# An antibody Fv against bacterial acyl carrier protein

The target, acyl carrier protein: MADIETRVKEIIAEQLKVDDVANVTNEASFIDDLGADSLDTVQLIMELESEFDIEIPDEESTKIKTVQDAIDFIKANAK

The starting antibody: VH: QVQLQESGPGLVAPSQSLSITCTVSGFPLARRVLNWVRQPPGKGLEWLGMIKLNGDTGYNSALKSRLSISKDNSKSQVFLKMNSLHTDDTARYYCARSGMASFPYWGQGTTLTVSS VL: DIVLTQSPASLSASVGETVTITCRASGNINSYLAWYQQKQGKSPQLLVYYADNLADGVPSRFSGSGSGTQYSLKINSLQPEDFGSYYCQHSGLRTSTFGGGTKLEIK

Structure prediction before any mutation:
């Protein structure tokens, strides 16, 4: 099975312009650790929705603050 | 219900330009990635390029100099333009929506014949 | 650029047989590999995504496997409706590529 974690980290690195995907650690906060602003976070959520063919309700998207939060949500909701 | 439908000119002369439209429904185009793929008669699938949510594009490196992909989110339309057509560009042209590192949704395709 | 080498280019098999189609990548693709079936005159249909996940509605006689650079599509107990062409595909974040295809004919 493909590694959802790896794919999520690649998307985050591209979207937030992190030079080395190894710096996108599971514990990293989008805003505090990876330099995202609130617009970056919205765009990141949209890219994840597109990649994994899911819809993330606004109330759920506000709970997705770290790399691990994104991985957990996608694993629970991806087909 | 996700639907994709291609439309184009059918027959064009060499050296002319191709313009094909993919009209989508059942999802907002602003929230998904669209791709163009072609298939010459009796041959395999060839990925041409893609357009991301924000309008950024990616292209097949062998064809990049001749391709342009754009979209109009308000009309739910994605456009493929290919310049300097050759008879080798005769193919069925498909649009497809990305998901799960794959293309789960395809249009029916539209045939382009490039003939002198 | 990733190149996918698909084999065999064509094969014939009888109803009830099991066949395996392979796809080799020129570099590690981390299981970002899909398989498609295309019947004559129709659009491709997704069979497998992420190397080993069956798409909705695909019969369980189809299965994908592999990792790294080596991937396979296996079709158990071939049925008459399984004839057609099969393609593997890799998608990066901004690029995609298809294998050359395998034509499966049912005897």
């Amino acid at each position: 099975m493909a590694d959802i974690e790896t794919r999520v980290k690649e998307i985050i690195a591209e979207q937030l312009k992190v030079d080395d995907v190894a710096n996108v650690t599971n514990e990293a906060s989008f805003i505090d650790d990876l330099g995202a602003d609130s617009l970056d976070t919205v765009q990141l959520i949209m890219e994840l929705e597109s990649e994994f063919d899911i819809e993330i309700p606004d109330e759920e998207s506000t709970k997705i603050k770290t790399v691990q939060d994104a991985i957990d949500f996608i694993k629970a909701n991806a087909k | 219900q996700v639907q994709l439908q291609e439309s184009g000119p059918g027959l064009v002369a060499p050296s002319q330009s191709l313009s094909i439209t993919c009209t989508v429904s059942g999802f907002p185009l602003a929230r998904r990635v669209l791709n163009w793929v072609r298939q010459p008669p009796g041959k395999g699938l060839e990925w041409l390029g893609m357009i991301k949510l924000n309008g950024d594009t990616g292209y097949n490196s062998a064809l990049k100099s001749r391709l342009s992909i754009s979209k109009d989110n308000s009309k739910s339309q994605v456009f493929l333009k290919m310049n300097s057509l050759h008879t080798d560009d005769t193919a069925r042209y498909y649009c497809a929506r990305s998901g799960m590192a794959s293309f789960p949704y395809w249009g029916q395709g539209t045939t382009l014949t490039v003939s002198s | 650029d990733i190149v996918l080498t698909q084999s065999p280019a064509s094969l014939s098999a009888s109803v009830g047989e099991t066949v395996t189609i392979t796809c080799r990548a020129s570099g590690n693709i981390n299981s970002y590999l899909a398989w498609y079936q295309q019947k004559q005159g129709k659009s491709p249909q997704l069979l497998v995504y992420y190397a080993d996940n069956l798409a909705d509605g695909v019969p369980s006689r189809f299965s994908g496997s592999g990792s790294g650079t080596q991937y396979s599509l296996k079709i158990n107990s071939l049925q008459p409706e399984d004839f057609g062409s099969y393609y593997c595909q890799h998608s990066g974040l901004r690029t995609s590529t298809f294998g050359g295809g395998t034509k499966l004919e049912i005897k």

The site is a largely helical, acidic surface. Antibody residues are marked HC (heavy chain) or LC (light chain) and numbered sequentially along each chain; unmarked residues belong to the target. At the start, the heavy chain covers the stretch from Met46 to Asp53, while the light chain lies over Arg7, Glu10, Ile11 and Glu14. All structures and binding effects here come from computation, not from measurement.

Each mutant is built on, and compared with, the best design so far, called the reference.

## 1. What does HC p.Val33Lys / LC p.Leu93Phe do?

Predicted affinity is higher, and this mutant becomes the reference. In CDR-H1, HC Val33 only grazes Ser50, whereas the longer, positive lysine forms a salt bridge with Glu47, which HC Lys52 gives up. In CDR-L3, LC Phe93 keeps the leucine's contacts with Glu10, Ile11 and Glu14 and extends to Arg7. Nearby, HC Tyr105 gains a hydrogen bond to Asp53. Either replacement could account for the gain.

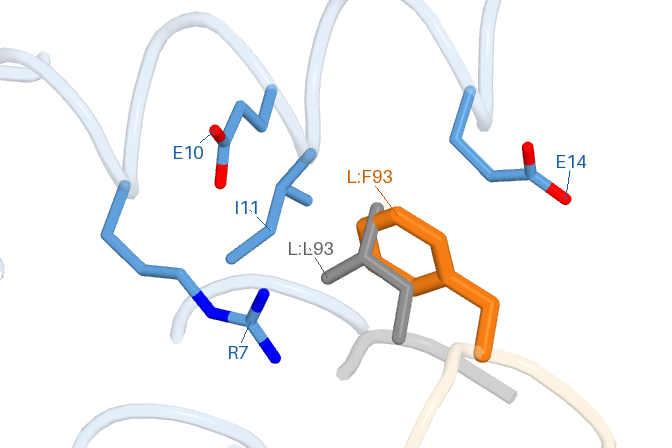
LC p.Leu93Phe beside Arg7, Glu10, Ile11 and Glu14, with the old side chain gray, the new one orange and target residues blue. Throughout, dashed lines are the polar contacts of just the one model drawn; the text counts only contacts that most of the models share.

## 2. How does HC p.Asn54Phe / LC p.Ser31Tyr fare?

The modelled interface improves, and both replacements are carried forward. HC Asn54 has no lasting partner, but phenylalanine rests against Gln43 and Met46, whose nonpolar side chain suits an aromatic ring. LC Tyr31 gives up the serine's hydrogen bond to the Met1 backbone and lies against both Met1 and Ala2. Broader packing is the likely benefit.

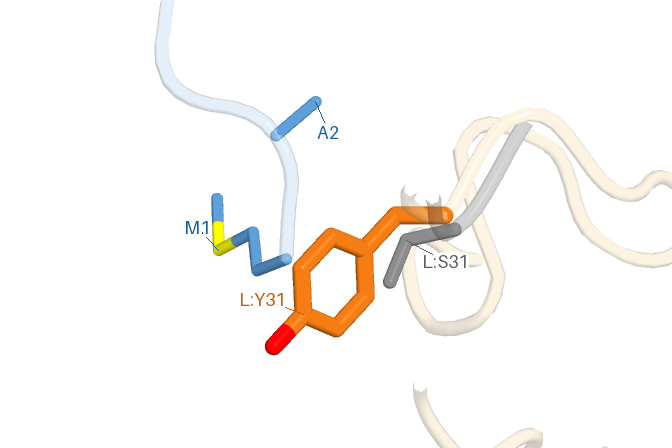
LC p.Ser31Tyr with Met1 and Ala2.

## 3. What follows from LC p.Tyr32Glu / LC p.Asp52Tyr?

The modelled interaction gets weaker, so the reference stands. LC Tyr32 covers Ala2, Arg7 and Glu10 and hydrogen-bonds to the last. Glutamate gains a salt bridge with Arg7, but the lost packing and its closeness to the like charge of Glu10 probably outweigh that. LC position 52 touches Met1 with either side chain, while LC Tyr31 loses that contact.

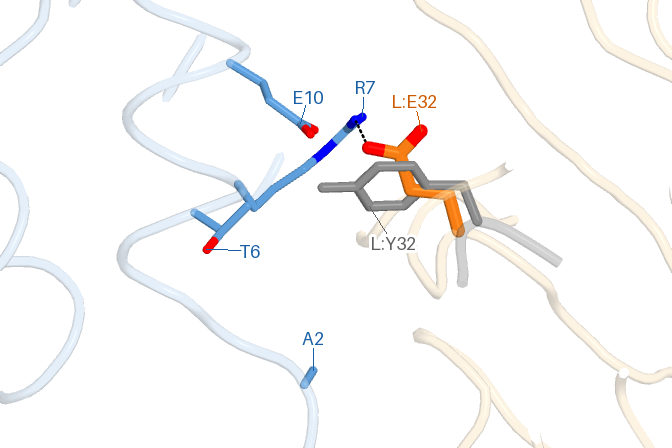
LC p.Tyr32Glu with Ala2, Thr6, Arg7 and Glu10.

## 4. What happens with HC p.Phe54Leu / HC p.Arg97Lys?

This pair is disfavored by the calculation and is not kept. HC Leu54 still reaches Gln43 but no longer Met46, and HC Lys97 preserves the salt bridge with Asp53. The missing methionine contact is a plausible cause, though lysine may also be an imperfect substitute for arginine.

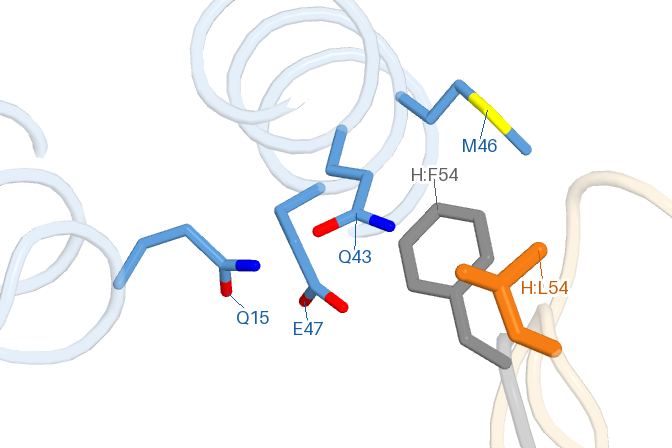
HC p.Phe54Leu near Gln43, Met46 and Glu47.

## 5. How does HC p.Arg32Ser / LC p.Asp52Asn compare?

Predicted affinity is much lower, and the mutant is set aside. HC Arg32 lies along Ser50 and pairs with Asp53; the short, neutral serine loses the salt bridge and hardly reaches Ser50. LC Asn52 retains little of the aspartate's contact with Met1. A new salt bridge from HC Lys33 to Glu51 apparently cannot compensate.

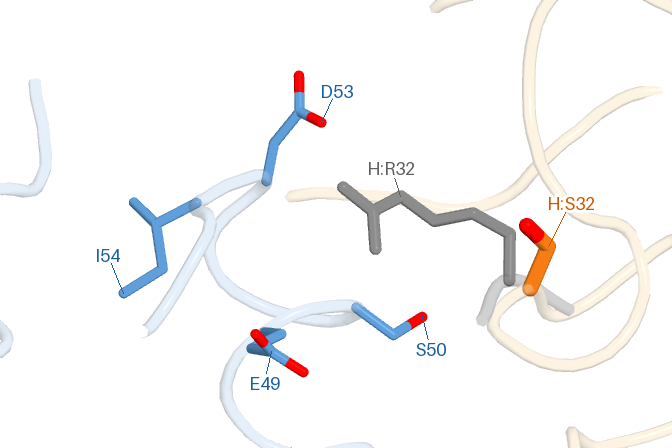
HC p.Arg32Ser with Glu49, Ser50, Asp53 and Ile54.

## 6. What is the effect of HC p.Phe54Pro / LC p.Asn30Ile?

The modelled interface deteriorates, leaving the reference unchanged. Proline forfeits the packing of HC Phe54 against Gln43 and Met46, and may also constrain the loop. LC position 30 makes no stable contact before or after, so the heavy-chain replacement is the likelier cause, although it is not tested alone.

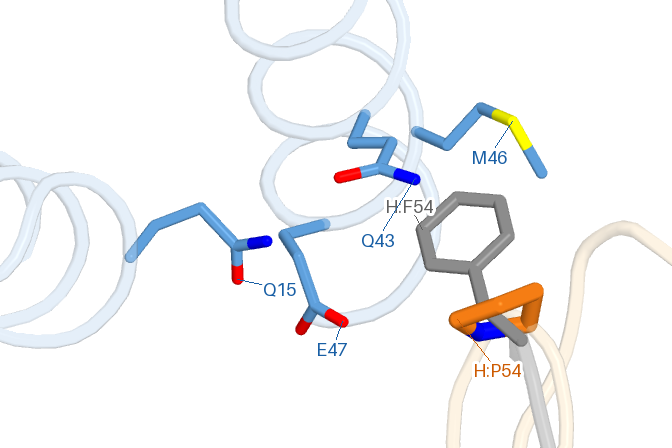
HC p.Phe54Pro shown with Gln43, Met46 and Glu47.

## 7. Where does LC p.Tyr31Val / LC p.Arg94Tyr lead?

The modelled interaction gets stronger, making this the new reference. The contacts do not explain why. LC Val31 merely brushes Ala2, where tyrosine covers Met1 and Ala2, and LC Tyr94 trades the arginine's salt bridge with Glu14 for a faint touch.

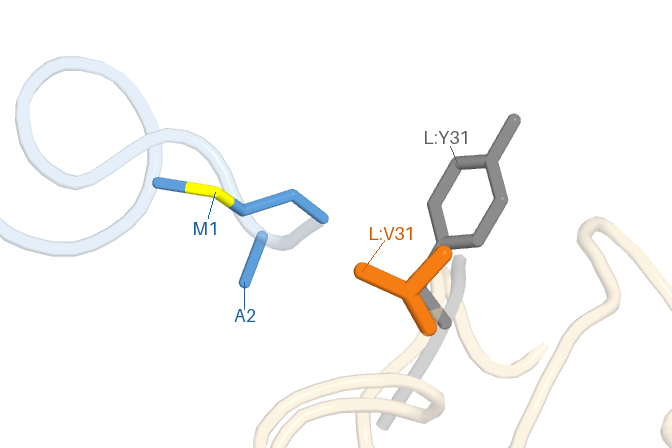
LC p.Tyr31Val beside Met1 and Ala2.

## 8. What comes of HC p.Arg31Tyr / LC p.Tyr94Arg?

The combination is computed to be unfavorable and is dropped. HC Tyr31 leans on Met46 but cannot reproduce the arginine's salt bridge with Glu49. The restored LC Arg94 finds no steady partner this time. Hydrogen bonds from HC Arg32 to the Ile54 backbone and from HC Tyr105 to Asp53 also disappear, suggesting a wider loss of polar contact.

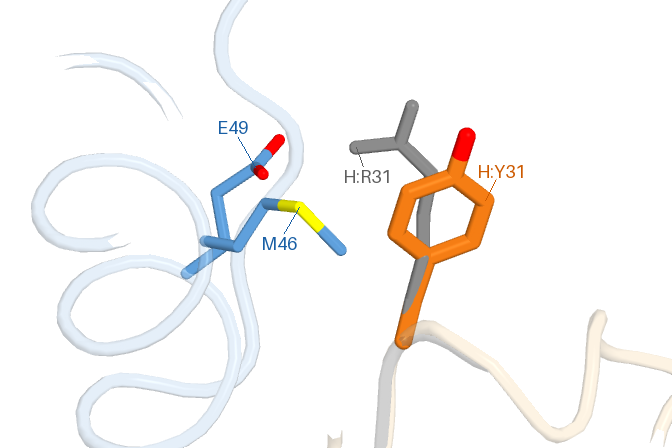
HC p.Arg31Tyr with Met46 and Glu49.

## 9. What does HC p.Lys33Ala / HC p.Tyr105Phe change?

Predicted affinity is lower, so neither replacement stays. HC Ala33 has no charge to pair with Glu47, and HC Phe105 lacks the hydroxyl that bonds to Asp53. Each takes a partner away from a target carboxylate, and their shares of the loss cannot be separated.

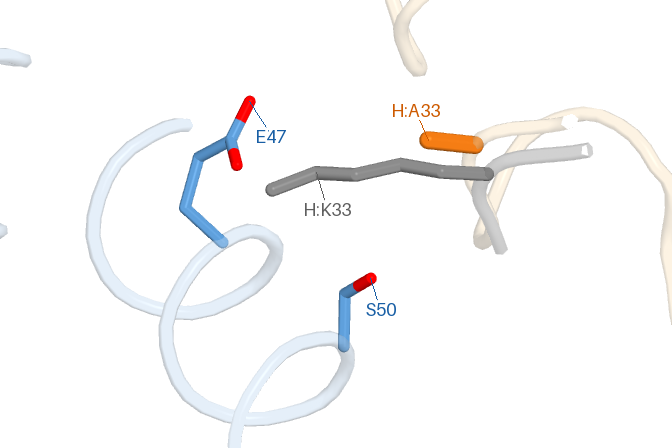
HC p.Lys33Ala with Glu47 and Ser50.

## 10. How does HC p.Lys33Arg / HC p.Phe54Ser turn out?

The modelled interface deteriorates sharply, and the reference holds. HC Arg33 maintains the salt bridge with Glu47, but the small, polar HC Ser54 loses Gln43 and Met46, and HC Met100 comes away from Phe52. Losing the same ring costs less in mutant 6, so the bulkier arginine may contribute despite its matching charge.

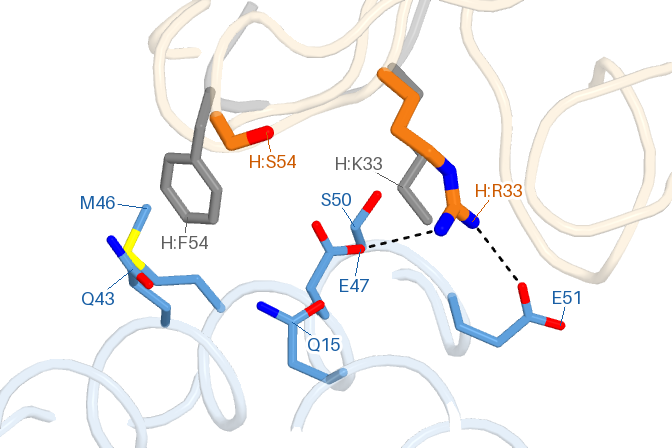
HC p.Lys33Arg / HC p.Phe54Ser with Gln43, Met46, Glu47, Ser50 and Glu51.

## 11. What about LC p.Tyr32Leu / LC p.Tyr94His?

Predicted affinity is about the same, and the reference is retained. LC Leu32 stays against Arg7 but loses both the packing and the hydrogen bond with Glu10. Meanwhile, LC His94 hydrogen-bonds to Glu14, which the tyrosine only skims. The loss and the gain may cancel.

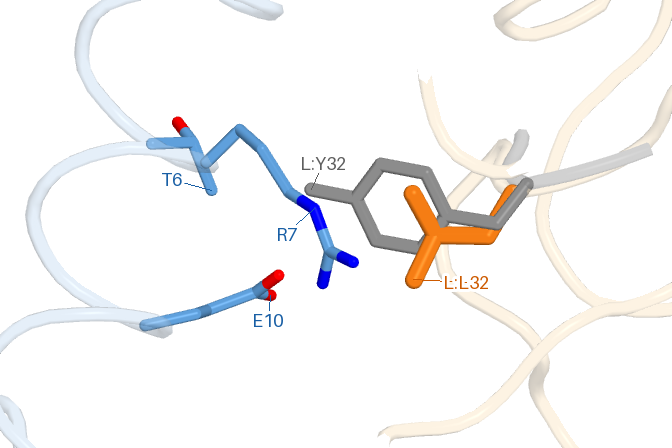
LC p.Tyr32Leu with Thr6, Arg7 and Glu10.

## 12. What results from HC p.Lys33Asn / HC p.Arg97His?

The mutant is strongly disfavored by the calculation and goes no further. Two salt bridges vanish, from HC Lys33 to Glu47 and from HC Arg97 to Asp53. Asparagine and histidine are shorter and carry little or no charge, which probably suits these acids poorly. The neighbors loosen too: HC Arg32 releases the Ile54 backbone, HC Leu53 leaves Ser50, and HC Met100 leaves Phe52.

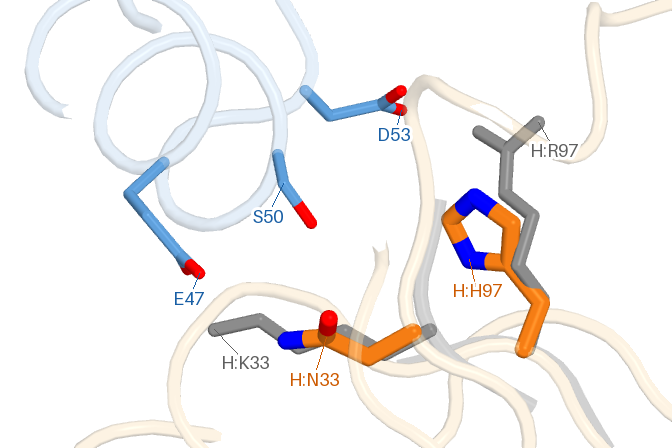
HC p.Lys33Asn / HC p.Arg97His with Glu47, Ser50 and Asp53.

## 13. How does HC p.Phe54Leu / HC p.Arg97Ile perform?

The modelled interaction gets much weaker, and the pair is discarded. HC Leu54 again holds only Gln43, while the nonpolar HC Ile97 abandons Asp53 and HC Arg32 loses Ser50 and Ile54. Mutant 4, made on an earlier reference, combines the same leucine with HC Lys97 and suffers less, which suggests that positive charge at HC position 97 matters.

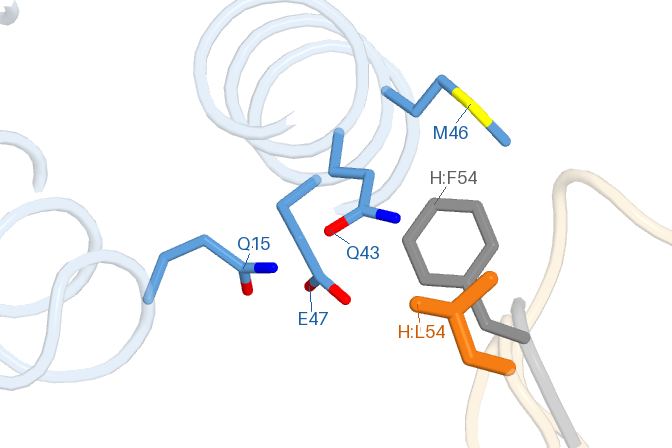
HC p.Phe54Leu with Gln15, Gln43, Met46 and Glu47.

## 14. What does HC p.Phe54Trp / LC p.Phe93Tyr bring?

Predicted affinity is far lower, so the reference remains. HC Trp54 keeps the contacts with Gln43 and Met46. LC Tyr93 stays on Glu14 and gains a hydrogen bond to Gln15, but leaves Arg7, Glu10 and Ile11. Its hydroxyl may draw the ring out of place, though the bulk of tryptophan could also be costly.

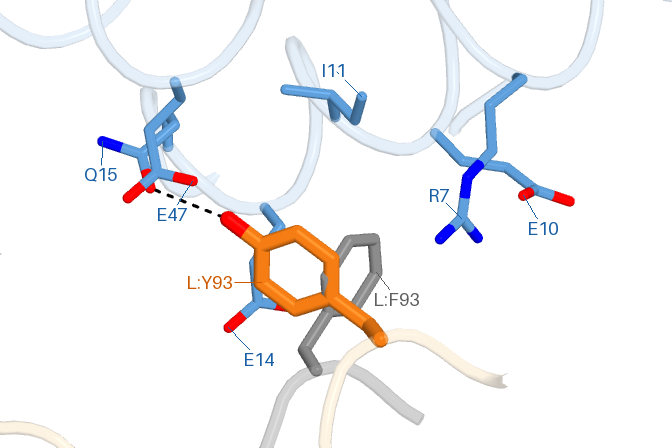
LC p.Phe93Tyr with Arg7, Glu10, Ile11, Glu14 and Gln15.

## 15. What is the outcome of HC p.Phe54Val / LC p.Tyr50Val?

These replacements are computed to be unfavorable together and are not adopted. HC Val54 misses Met46 and scarcely meets Gln43. LC Val50 touches Ala2 but lacks the tyrosine's hydrogen bond to Glu51. The bonds from the HC Ala101 backbone to Glu51 and from HC Tyr105 to Asp53 also go, and a new salt bridge between HC Lys33 and Glu51 seems too little to offset these losses.

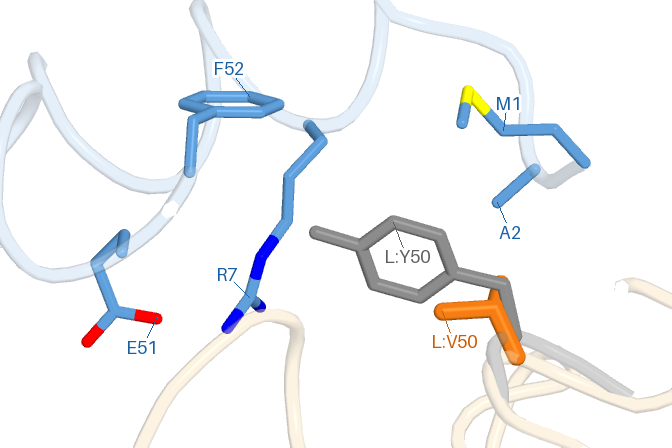
LC p.Tyr50Val with Ala2, Glu51 and Phe52.

## Which design comes out on top?

Mutant 7 is the best overall, with a confidently modelled interface and much higher predicted affinity than the start. It carries HC p.Val33Lys / HC p.Asn54Phe / LC p.Ser31Val / LC p.Leu93Phe / LC p.Arg94Tyr.

Its sequence: VH: QVQLQESGPGLVAPSQSLSITCTVSGFPLARRKLNWVRQPPGKGLEWLGMIKLFGDTGYNSALKSRLSISKDNSKSQVFLKMNSLHTDDTARYYCARSGMASFPYWGQGTTLTVSS VL: DIVLTQSPASLSASVGETVTITCRASGNINVYLAWYQQKQGKSPQLLVYYADNLADGVPSRFSGSGSGTQYSLKINSLQPEDFGSYYCQHSGFYTSTFGGGTKLEIK

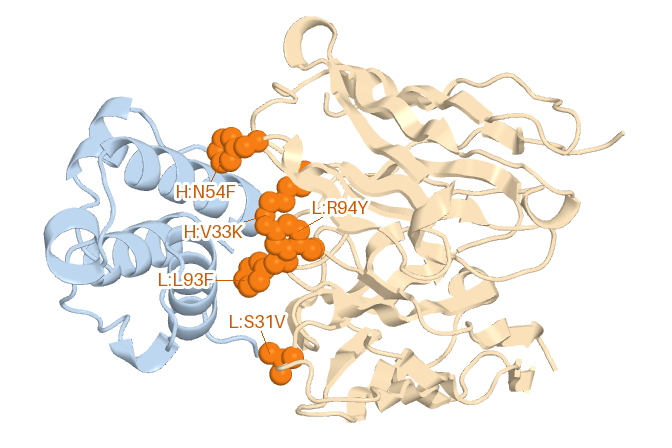
The whole final complex, with the target pale blue, the antibody pale orange and side chains that differ from the start as orange spheres.

## What does this target want from a binder?

The predictions favor long, positive side chains facing the acidic patch: HC Arg31 at Glu49, HC Lys33 at Glu47, and both HC Arg32 and HC Arg97 at Asp53. Hydrogen bonds reinforce them, from HC Tyr105 to Asp53 and from LC Tyr50 and the backbone of HC Met100 and HC Ala101 to Glu51.

They also favor phenylalanine at HC position 54, over Gln43 and Met46 beside HC Leu53, and at LC position 93, over Ile11 and its charged neighbors. LC positions 31 and 94 appear more tolerant.

The calculations argue against removing the heavy-chain charges, shrinking or enlarging either phenylalanine, and placing an acid at LC position 32 next to Glu10. Because every mutant changes two residues, these preferences for individual positions remain inferences.